Mutations at the interface between an antibody Fv and a halobacterial cupin

The Fv covers a surface of strands and loops on its target, a cupin from Halobacteria. A run of aspartates and glutamates dominates this surface, which also includes several arginines and a few hydrophobic side chains.

The target sequence is: MTLDAGEAVAAHDHPEREIVLYLIEGAIELTLDDEEYDLTAGDIVRFDGRREVSPRAIEPSVALILLAERSSD

The starting Fv is: VH: EVQLLESGGGLVQPGGSLRLSCAASGFTFSGYSMSWVRQAPGKGLEWVSAIGNRGRRIYYADSVKGRFTISRDNSKNTLYLQMNSLRAEDTAVYYCVKSGEGDGDDGYKALASWGRGTTVTVSS VL: QSVLTQPPSVSEAPGQRVTIACSGSSSIDDDTDVSWYQQLPGKAPTLLIYYNDERASGVSDRFSGSKSGTSASLAISGLQSEDEADYYCAARDKSTRAWVFGGGTKVTVL

Computed backbone of the complex, before any changes:
Amino acid sequence: MTLDAGEAVAAHDHPEREIVLYLIEGAIELTLDDEEYDLTAGDIVRFDGRREVSPRAIEPSVALILLAERSSD
Amino acid sequence: EVQLLESGGGLVQPGGSLRLSCAASGFTFSGYSMSWVRQAPGKGLEWVSAIGNRGRRIYYADSVKGRFTISRDNSKNTLYLQMNSLRAEDTAVYYCVKSGEGDGDDGYKALASWGRGTTVTVSS
Amino acid sequence: QSVLTQPPSVSEAPGQRVTIACSGSSSIDDDTDVSWYQQLPGKAPTLLIYYNDERASGVSDRFSGSKSGTSASLAISGLQSEDEADYYCAARDKSTRAWVFGGGTKVTVL
Repeated sequence: MTLDAGEAVAAHDHPEREIVLYLIEGAIELTLDDEEYDLTAGDIVRFDGRREVSPRAIEPSVALILLAERSSD
Repeated sequence: EVQLLESGGGLVQPGGSLRLSCAASGFTFSGYSMSWVRQAPGKGLEWVSAIGNRGRRIYYADSVKGRFTISRDNSKNTLYLQMNSLRAEDTAVYYCVKSGEGDGDDGYKALASWGRGTTVTVSS
Repeated sequence: QSVLTQPPSVSEAPGQRVTIACSGSSSIDDDTDVSWYQQLPGKAPTLLIYYNDERASGVSDRFSGSKSGTSASLAISGLQSEDEADYYCAARDKSTRAWVFGGGTKVTVL
């Protein structure tokens, strides 16, 4: 995922997935439901895909996003 | 252990004001959204208001919009509810509620941890 | 206006199974996350079930949740006297972001 400064992805979810976001470059404000987090390069976040996620780039950003199946437990 | 301790309830006349506080401990308060939920005597639960972890995302039940103000002070681990223009129908036990269980990455869309409540009575 | 409807009461003998319906044709759909709360007499509510069917930490596996269509259900198997309580469903309205509770169901163990 690449985002230009000020670019945001609208709030969405990934039901039945577990999400890992690794911020490779830049800075992102990550919104999960009603909660906001500041990420900088090197940060890794893991969250339940049933949460509504909306990243917004503070500066040009590159992130790796992994979507894993939640098939057990 | 998550602990939520409400205070500031009491007896007040219609049209009066009260400020509720909720002292939070046992988790990283600034990481979680919070709610107020109330329960009138002999009645069910009614959600009142919610506030995001940074105090920017704020929501109210229609019944309290314009009269109640939710706020938080993350440096004091405290949630507030300012209640103005109180009416008899605002009489209830008011609960402080944390989103998600415990402390960690698992912020759930659920009203996970509840305080013991503080009682507000609006009576002439 | 979002509404979640529950039966006002249910009763069963010890050891039996009860189910509590939570209906909301305008409040519950495929994207809705339903949670369930237990309120013992004189106590604050506690979370039982979130995300439709996930048990909160420390909740007995006698409690289970499900959702289908515009209805959700809480089941209590192996009913015990300590299960006598009021039970509430809740969901979040997508348009207003407000939480909505059902009216509550009183469970009586006969």

HC and LC mark residues of the Fv's heavy and light chains, and residues without either label belong to the target. Numbering is sequential along each chain and follows no antibody scheme. Each mutant is built on and compared with the baseline, the best design up to that point. All structures and effects are computed, not measured, with each effect resting on how a model rates the predicted interface.

LC p.Asp33Tyr increases predicted affinity over the starting design. The original aspartate in CDR-L1 only grazes target Arg50, whereas the tyrosine lies against it. An aromatic ring offers a broad face to an arginine, which probably helps more than a carboxylate that forms no salt bridge. This mutant becomes the baseline.

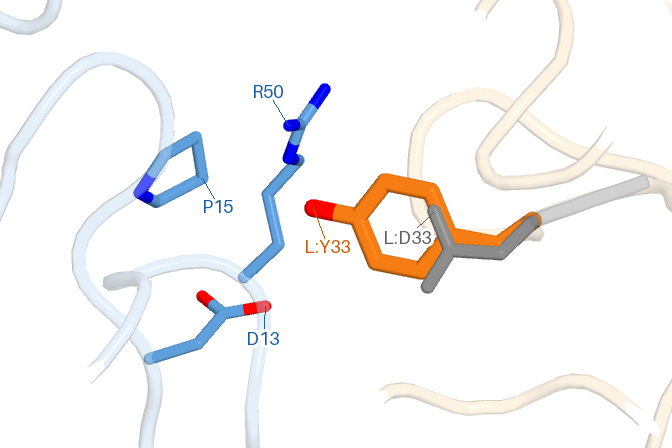
LC p.Asp33Tyr is shown with target Asp13, Pro15 and Arg50, with the old side chain in gray, the new one in orange and target residues in blue. Here and below, any dashes link polar atoms that lie close in one sampled model; the discussion ignores those that don't recur across predictions.

HC p.Gly52Phe + LC p.Arg92Tyr ranks far lower and is dropped. In the baseline, the CDR-H2 glycine sits at the edge of target Asp34, and the CDR-L3 arginine forms a salt bridge to the same residue. The mutant cannot be placed reliably on the target, so its contacts are unknown. Crowding by the phenylalanine and loss of the positive charge are both plausible causes.

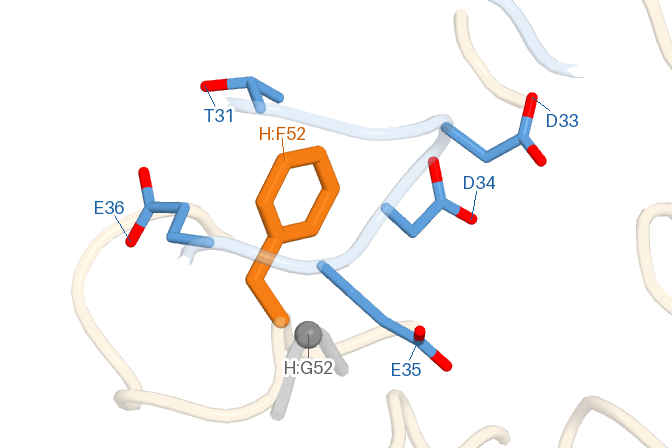
HC p.Gly52Phe is shown with target Thr31, Asp33, Asp34, Glu35 and Glu36.

With HC p.Lys109Arg, predicted affinity is essentially unchanged. The CDR-H3 lysine rests against target Asp33, while the arginine forms salt bridges to Asp33 and Glu52, and neighbouring HC Tyr108 gains contact with Arg51. These additions bring no evident benefit, and the lysine stays.

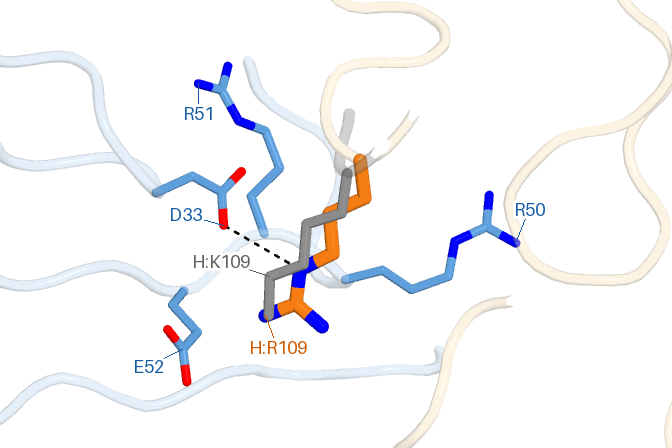
HC p.Lys109Arg is shown with target Asp33, Arg50, Arg51 and Glu52.

HC p.Asp105Leu + HC p.Asp106Ser is a better predicted binder. Both CDR-H3 aspartates make only glancing contact around target Arg46 and Arg51. The leucine settles onto Tyr37 and Val45 and adds a backbone hydrogen bond to Arg51, while the serine remains peripheral and HC Arg56 loses its salt bridge to Glu36. New hydrophobic packing and less negative charge near an acidic target may both contribute. Both mutations enter the baseline.

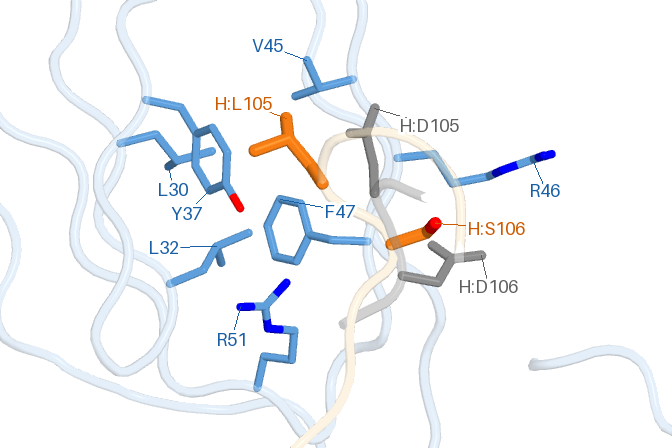
HC p.Asp105Leu + HC p.Asp106Ser is shown with target residues including Tyr37, Val45, Arg46 and Arg51.

HC p.Leu105Gly + HC p.Ser106Pro + HC p.Lys109Glu scores below the baseline. Glycine gives up the leucine's contacts, although the proline reaches target Leu32 and Tyr37. The glutamate replaces a salt bridge to Asp33 with a negative charge close to Asp33 and Asp34, and LC Arg97 switches from Glu52 to Asp34. Repulsion and lost packing are likely costs, but their shares cannot be separated.

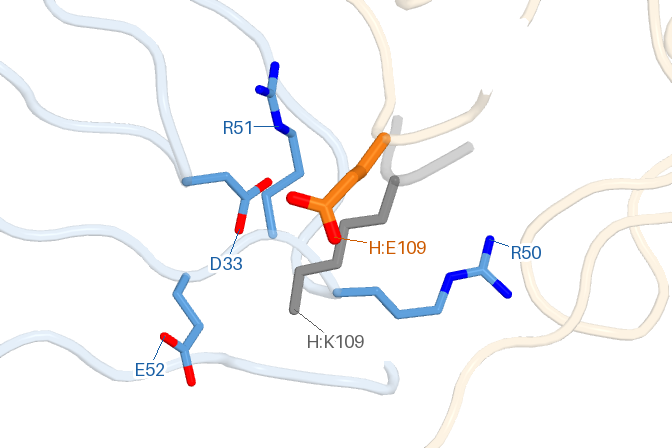
HC p.Lys109Glu is shown with target Asp33, Arg50, Arg51 and Glu52.

With HC p.Asn53Arg, predicted affinity falls sharply. The CDR-H2 asparagine lies against target Glu35 and hydrogen-bonds to the Glu36 backbone. Arginine keeps these contacts and spreads onto Glu36 and Tyr37, but the hydrogen bonds from HC Gly31 to Tyr37 and from HC Ser33 to Glu35 disappear. The long side chain appears to displace CDR-H1, even though its charge complements the surface.

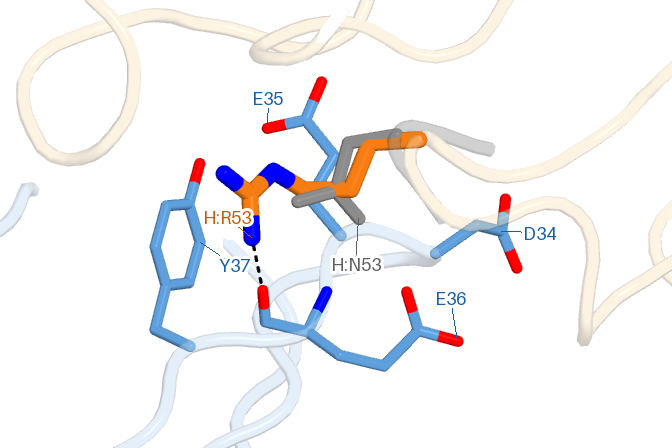
HC p.Asn53Arg is shown with target Asp34, Glu35, Glu36 and Tyr37.

HC p.Tyr32Trp + HC p.Arg56Lys + HC p.Arg57Lys ranks higher, and all three mutations are carried forward. The CDR-H1 tyrosine scarcely reaches target Glu35, whereas tryptophan presses against Glu35 and Arg51. In CDR-H2, HC Lys56 keeps the salt bridge to Glu29, and HC Lys57 stays against Asp34 but lacks the arginine's bridge to Glu36. HC Lys109 shifts its charge pairing from Asp33 to Asp34 and Glu35. The larger ring may help, although no mutation is isolated here.

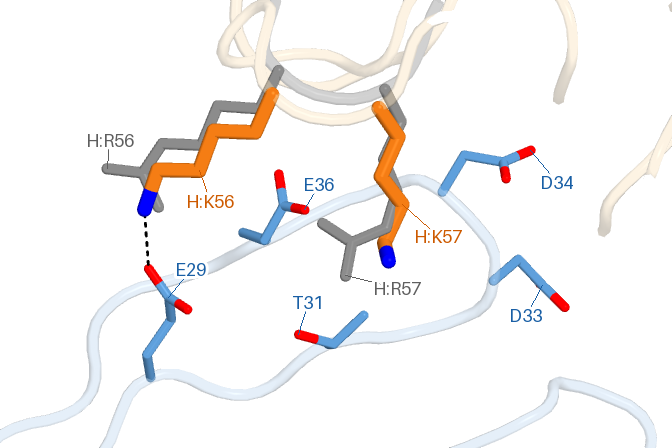
HC p.Arg56Lys + HC p.Arg57Lys is shown with target Glu29, Thr31, Asp33, Asp34 and Glu36.

HC p.Lys109Tyr + LC p.Arg97Tyr is a much poorer predicted binder. The lysine's salt bridges to target Asp34 and Glu35, and the CDR-L3 arginine's bridge to Glu52, give way to hydrogen bonds with Asp34 and Glu52. HC Trp32 also loses its packing, and HC Tyr59 its hydrogen bond to Asp34. Neutral hydroxyls seem to be inadequate substitutes for positive charges among these clustered carboxylates.

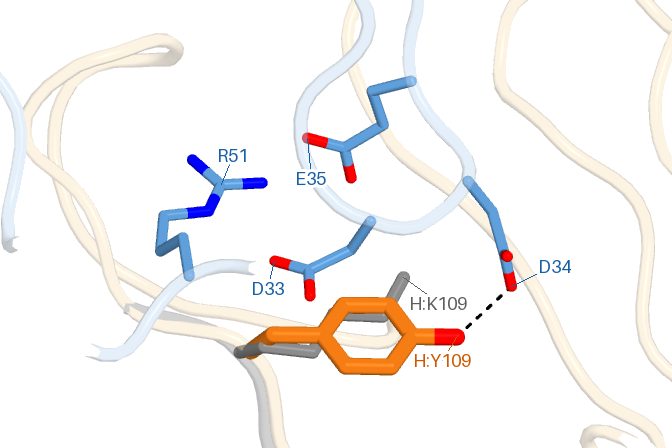
HC p.Lys109Tyr is shown with target Asp33, Asp34, Glu35 and Arg51.

For HC p.Trp32Val + HC p.Leu105Phe + LC p.Tyr33Asp, predicted affinity decreases. Valine loses the tryptophan's packing against target Glu35 and Arg51, aspartate largely releases Arg50, and HC Lys109 loses its salt bridges. The phenylalanine keeps Tyr37 and Val45 and adds Leu32. The LC mutation undoes an earlier gain and probably explains part of the decline, leaving the effect of phenylalanine uncertain.

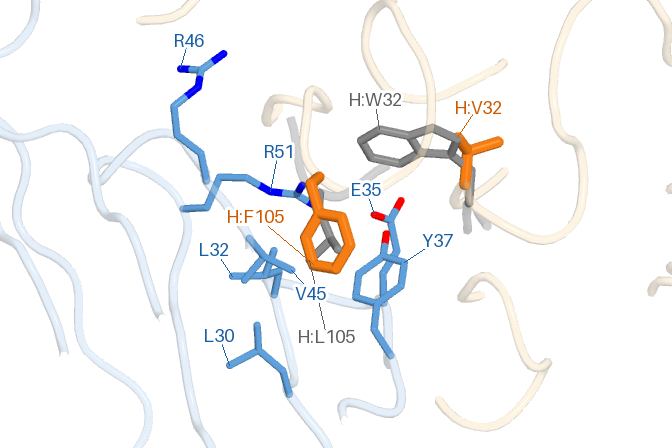
HC p.Trp32Val + HC p.Leu105Phe is shown with target residues including Leu32, Glu35, Tyr37, Val45 and Arg51.

HC p.Asn53Asp + HC p.Tyr59Met + LC p.Tyr51Phe scores far below the baseline. The aspartate retains the asparagine's contacts but brings negative charge against target Glu35, and HC Gly31 again loses its bond to Tyr37. Methionine gives up the CDR-H2 tyrosine's hydrogen bond to Asp34, while phenylalanine in CDR-L2 still lies against Arg50. The contacts point toward the HC mutations, without establishing either as the cause.

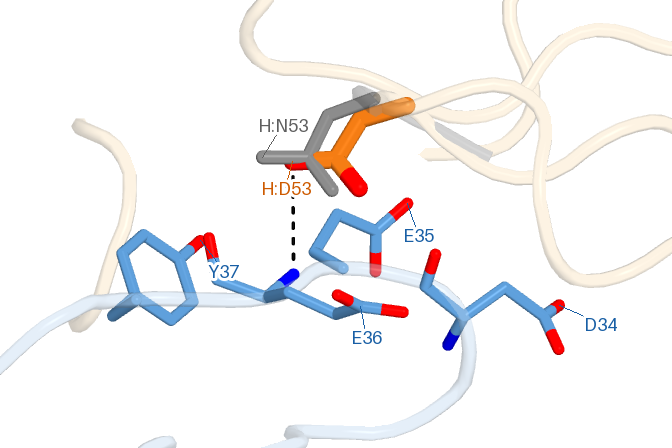
HC p.Asn53Asp is shown with target Asp34, Glu35, Glu36 and Tyr37.

HC p.Trp32Val + HC p.Lys56Arg ranks lower. The restored arginine pairs with target Glu36 as well as Glu29, but valine cannot span Glu35 and Arg51 as tryptophan does, and HC Lys109 loses its bridge to Glu35. This suggests that the large ring matters more than extra charge pairing in CDR-H2.

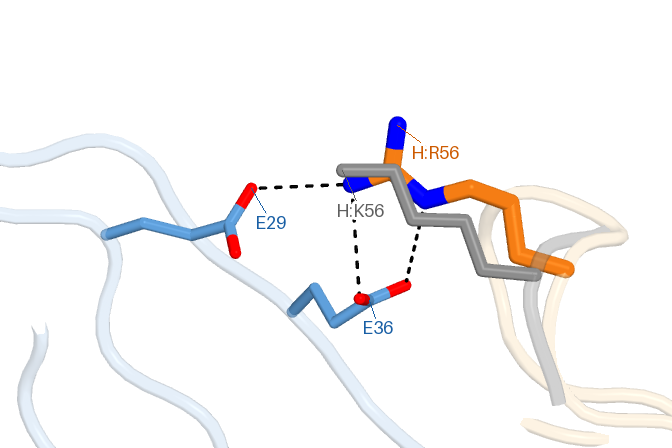
HC p.Lys56Arg is shown with target Glu29 and Glu36.

With HC p.Leu105Val + LC p.Tyr51Gly, predicted affinity falls. Valine stays on target Tyr37 and Val45 and also meets Leu32 and Phe47, so the hydrophobic patch remains covered. Glycine removes the ring that supports Arg50. That loss is the more visible explanation, though a cost from valine cannot be excluded.

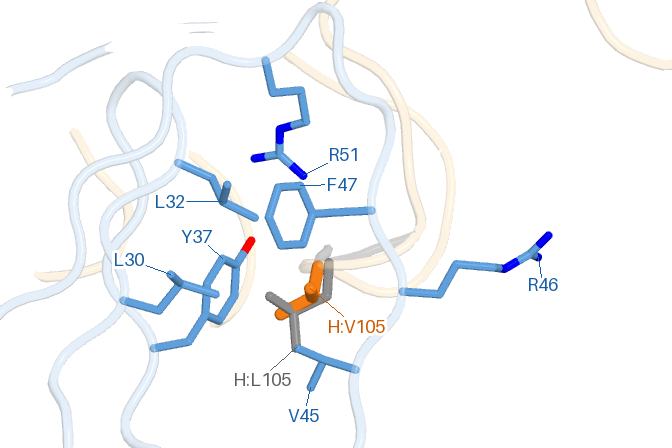
HC p.Leu105Val is shown with target residues including Leu32, Tyr37, Val45 and Phe47.

HC p.Leu105Trp + LC p.Tyr51Gln produces a large decrease in predicted affinity. Tryptophan extends the leucine's footprint to target Leu30, Leu32 and Leu39, and glutamine keeps contact with Arg50 while adding a hydrogen bond to it. These contacts do not explain the result. Excess bulk in the patch and loss of the aromatic face beside Arg50 are possibilities.

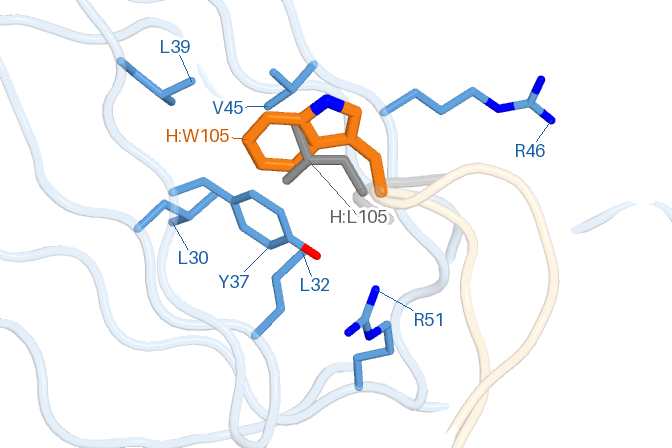
HC p.Leu105Trp is shown with target residues including Leu30, Leu32, Tyr37, Leu39 and Val45.

HC p.Gly31Arg ranks about level with the baseline. This CDR-H1 position hydrogen-bonds to target Tyr37 through its backbone, which either residue can do. The arginine side chain also leans on Tyr37, to no clear advantage, and glycine is retained.

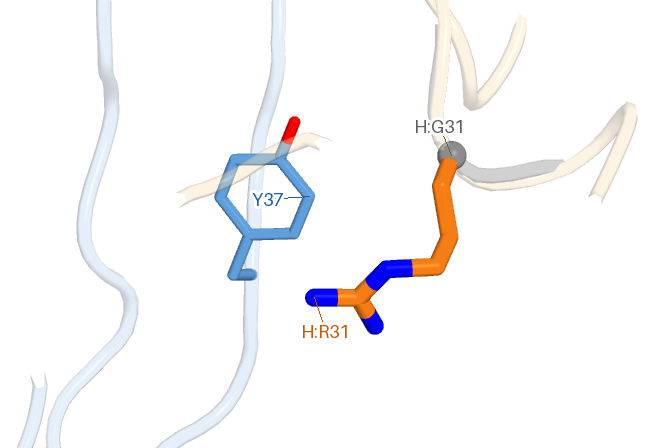
HC p.Gly31Arg is shown with target Tyr37.

HC p.Asn53Arg + HC p.Gly104Trp + HC p.Gly107Trp is a far poorer predicted binder, and the model finds no dependable arrangement for the complex. In the baseline, the asparagine bonds to the target Glu36 backbone, HC Gly104 bonds through its own backbone to Arg51, and HC Gly107 skirts Asp48 and Arg51. The arginine is already strongly unfavorable alone, and replacing flexible glycines with tryptophans may further distort CDR-H3.

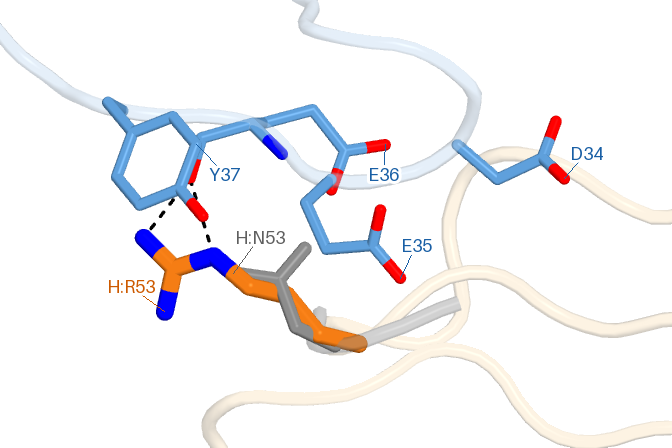
HC p.Asn53Arg is shown with target Asp34, Glu35, Glu36 and Tyr37.

HC p.Ser33Gly + LC p.Tyr51His scores below the baseline. Glycine preserves the backbone hydrogen bond to target Glu35 but lacks the one made by the serine hydroxyl. Histidine still lies against Arg50, while LC Glu54 loses its packing there and gains a salt bridge to Arg70. Either the missing hydroxyl or a looser fit around Arg50 could be responsible.

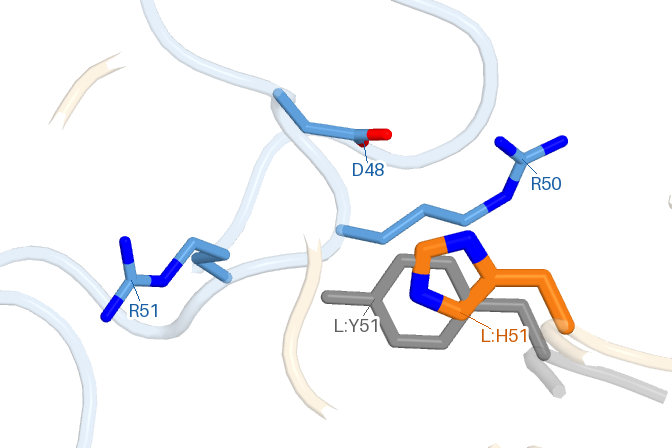
LC p.Tyr51His is shown with target Asp48, Arg50 and Arg51.

With HC p.Leu105Arg, predicted affinity decreases. The arginine leaves target Tyr37 and Val45 and only brushes Arg46, and HC Gly104 loses its backbone bond to Arg51. As a single mutation, it supports the inference that this patch prefers a hydrophobic partner, despite the target's overall negative charge.

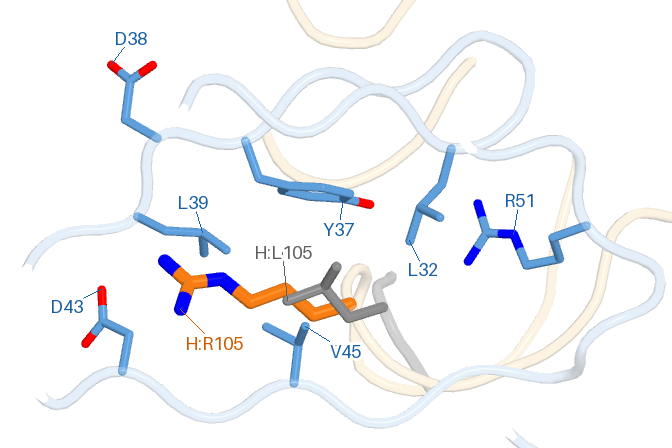
HC p.Leu105Arg is shown with target residues including Leu32, Tyr37, Val45 and Arg51.

LC p.Arg92Lys ranks lower. Both side chains form a salt bridge to target Asp34, and HC Lys57 gains one to Glu36, so the contacts offer no clear explanation. Arginine's longer reach and planar guanidinium group may fit this carboxylate better.

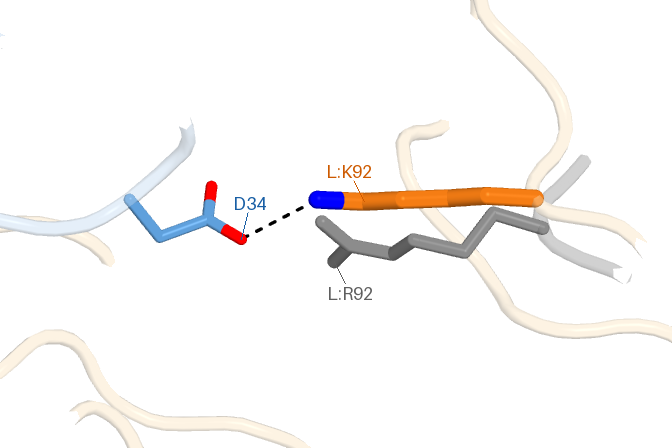
LC p.Arg92Lys is shown with target Asp34.

The best design overall is HC p.Tyr32Trp + HC p.Arg56Lys + HC p.Arg57Lys + HC p.Asp105Leu + HC p.Asp106Ser + LC p.Asp33Tyr. It ranks far higher than the starting Fv, and its interface is predicted with confidence.

Its sequence is: VH: EVQLLESGGGLVQPGGSLRLSCAASGFTFSGWSMSWVRQAPGKGLEWVSAIGNRGKKIYYADSVKGRFTISRDNSKNTLYLQMNSLRAEDTAVYYCVKSGEGDGLSGYKALASWGRGTTVTVSS VL: QSVLTQPPSVSEAPGQRVTIACSGSSSIDDDTYVSWYQQLPGKAPTLLIYYNDERASGVSDRFSGSKSGTSASLAISGLQSEDEADYYCAARDKSTRAWVFGGGTKVTVL

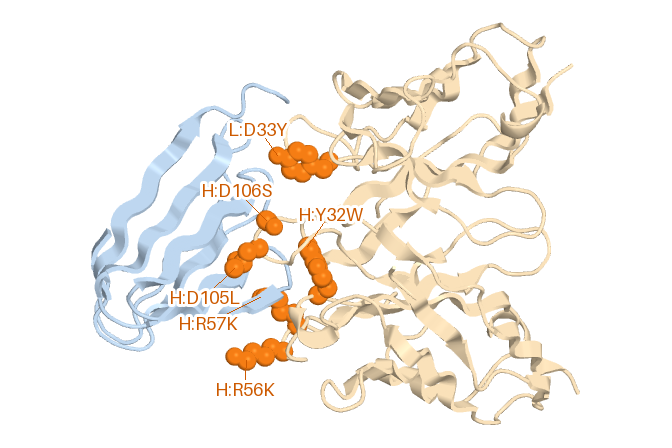
The whole final complex is shown with the target in pale blue, the Fv in pale orange and the side chains that differ from the start as orange spheres.

Against this target, the predictions favor positive charges around the acidic residues: HC Arg54 and HC Lys56 at Glu29, with the former also reaching Asp38, HC Lys109 at Asp34 and Glu35, LC Arg92 at Asp34, and LC Arg97 at Glu52. Lysine and arginine perform alike at HC 109, whereas arginine is preferred at LC 92. Along target Asp34 to Tyr37, hydrogen bonds come from the HC 31 backbone, the small polar side chains of HC Ser33 and HC Asn53, and HC Tyr59.

The favored design also sets aromatic rings against the target's arginines, with LC Tyr33 and LC Tyr51 joining LC Glu54 at Arg50, and HC Trp32 joining the HC Gly104 backbone at Arg51. A medium-sized hydrophobic residue, HC Leu105, covers Tyr37 and Val45. The predictions argue most directly against arginine at HC 53 or HC 105. Combined mutants also caution against acids at HC 53 or HC 109, neutral replacements for the basic residues, bulky replacements for HC Gly52, HC Gly104 and HC Gly107, and removal of the interface's aromatic rings.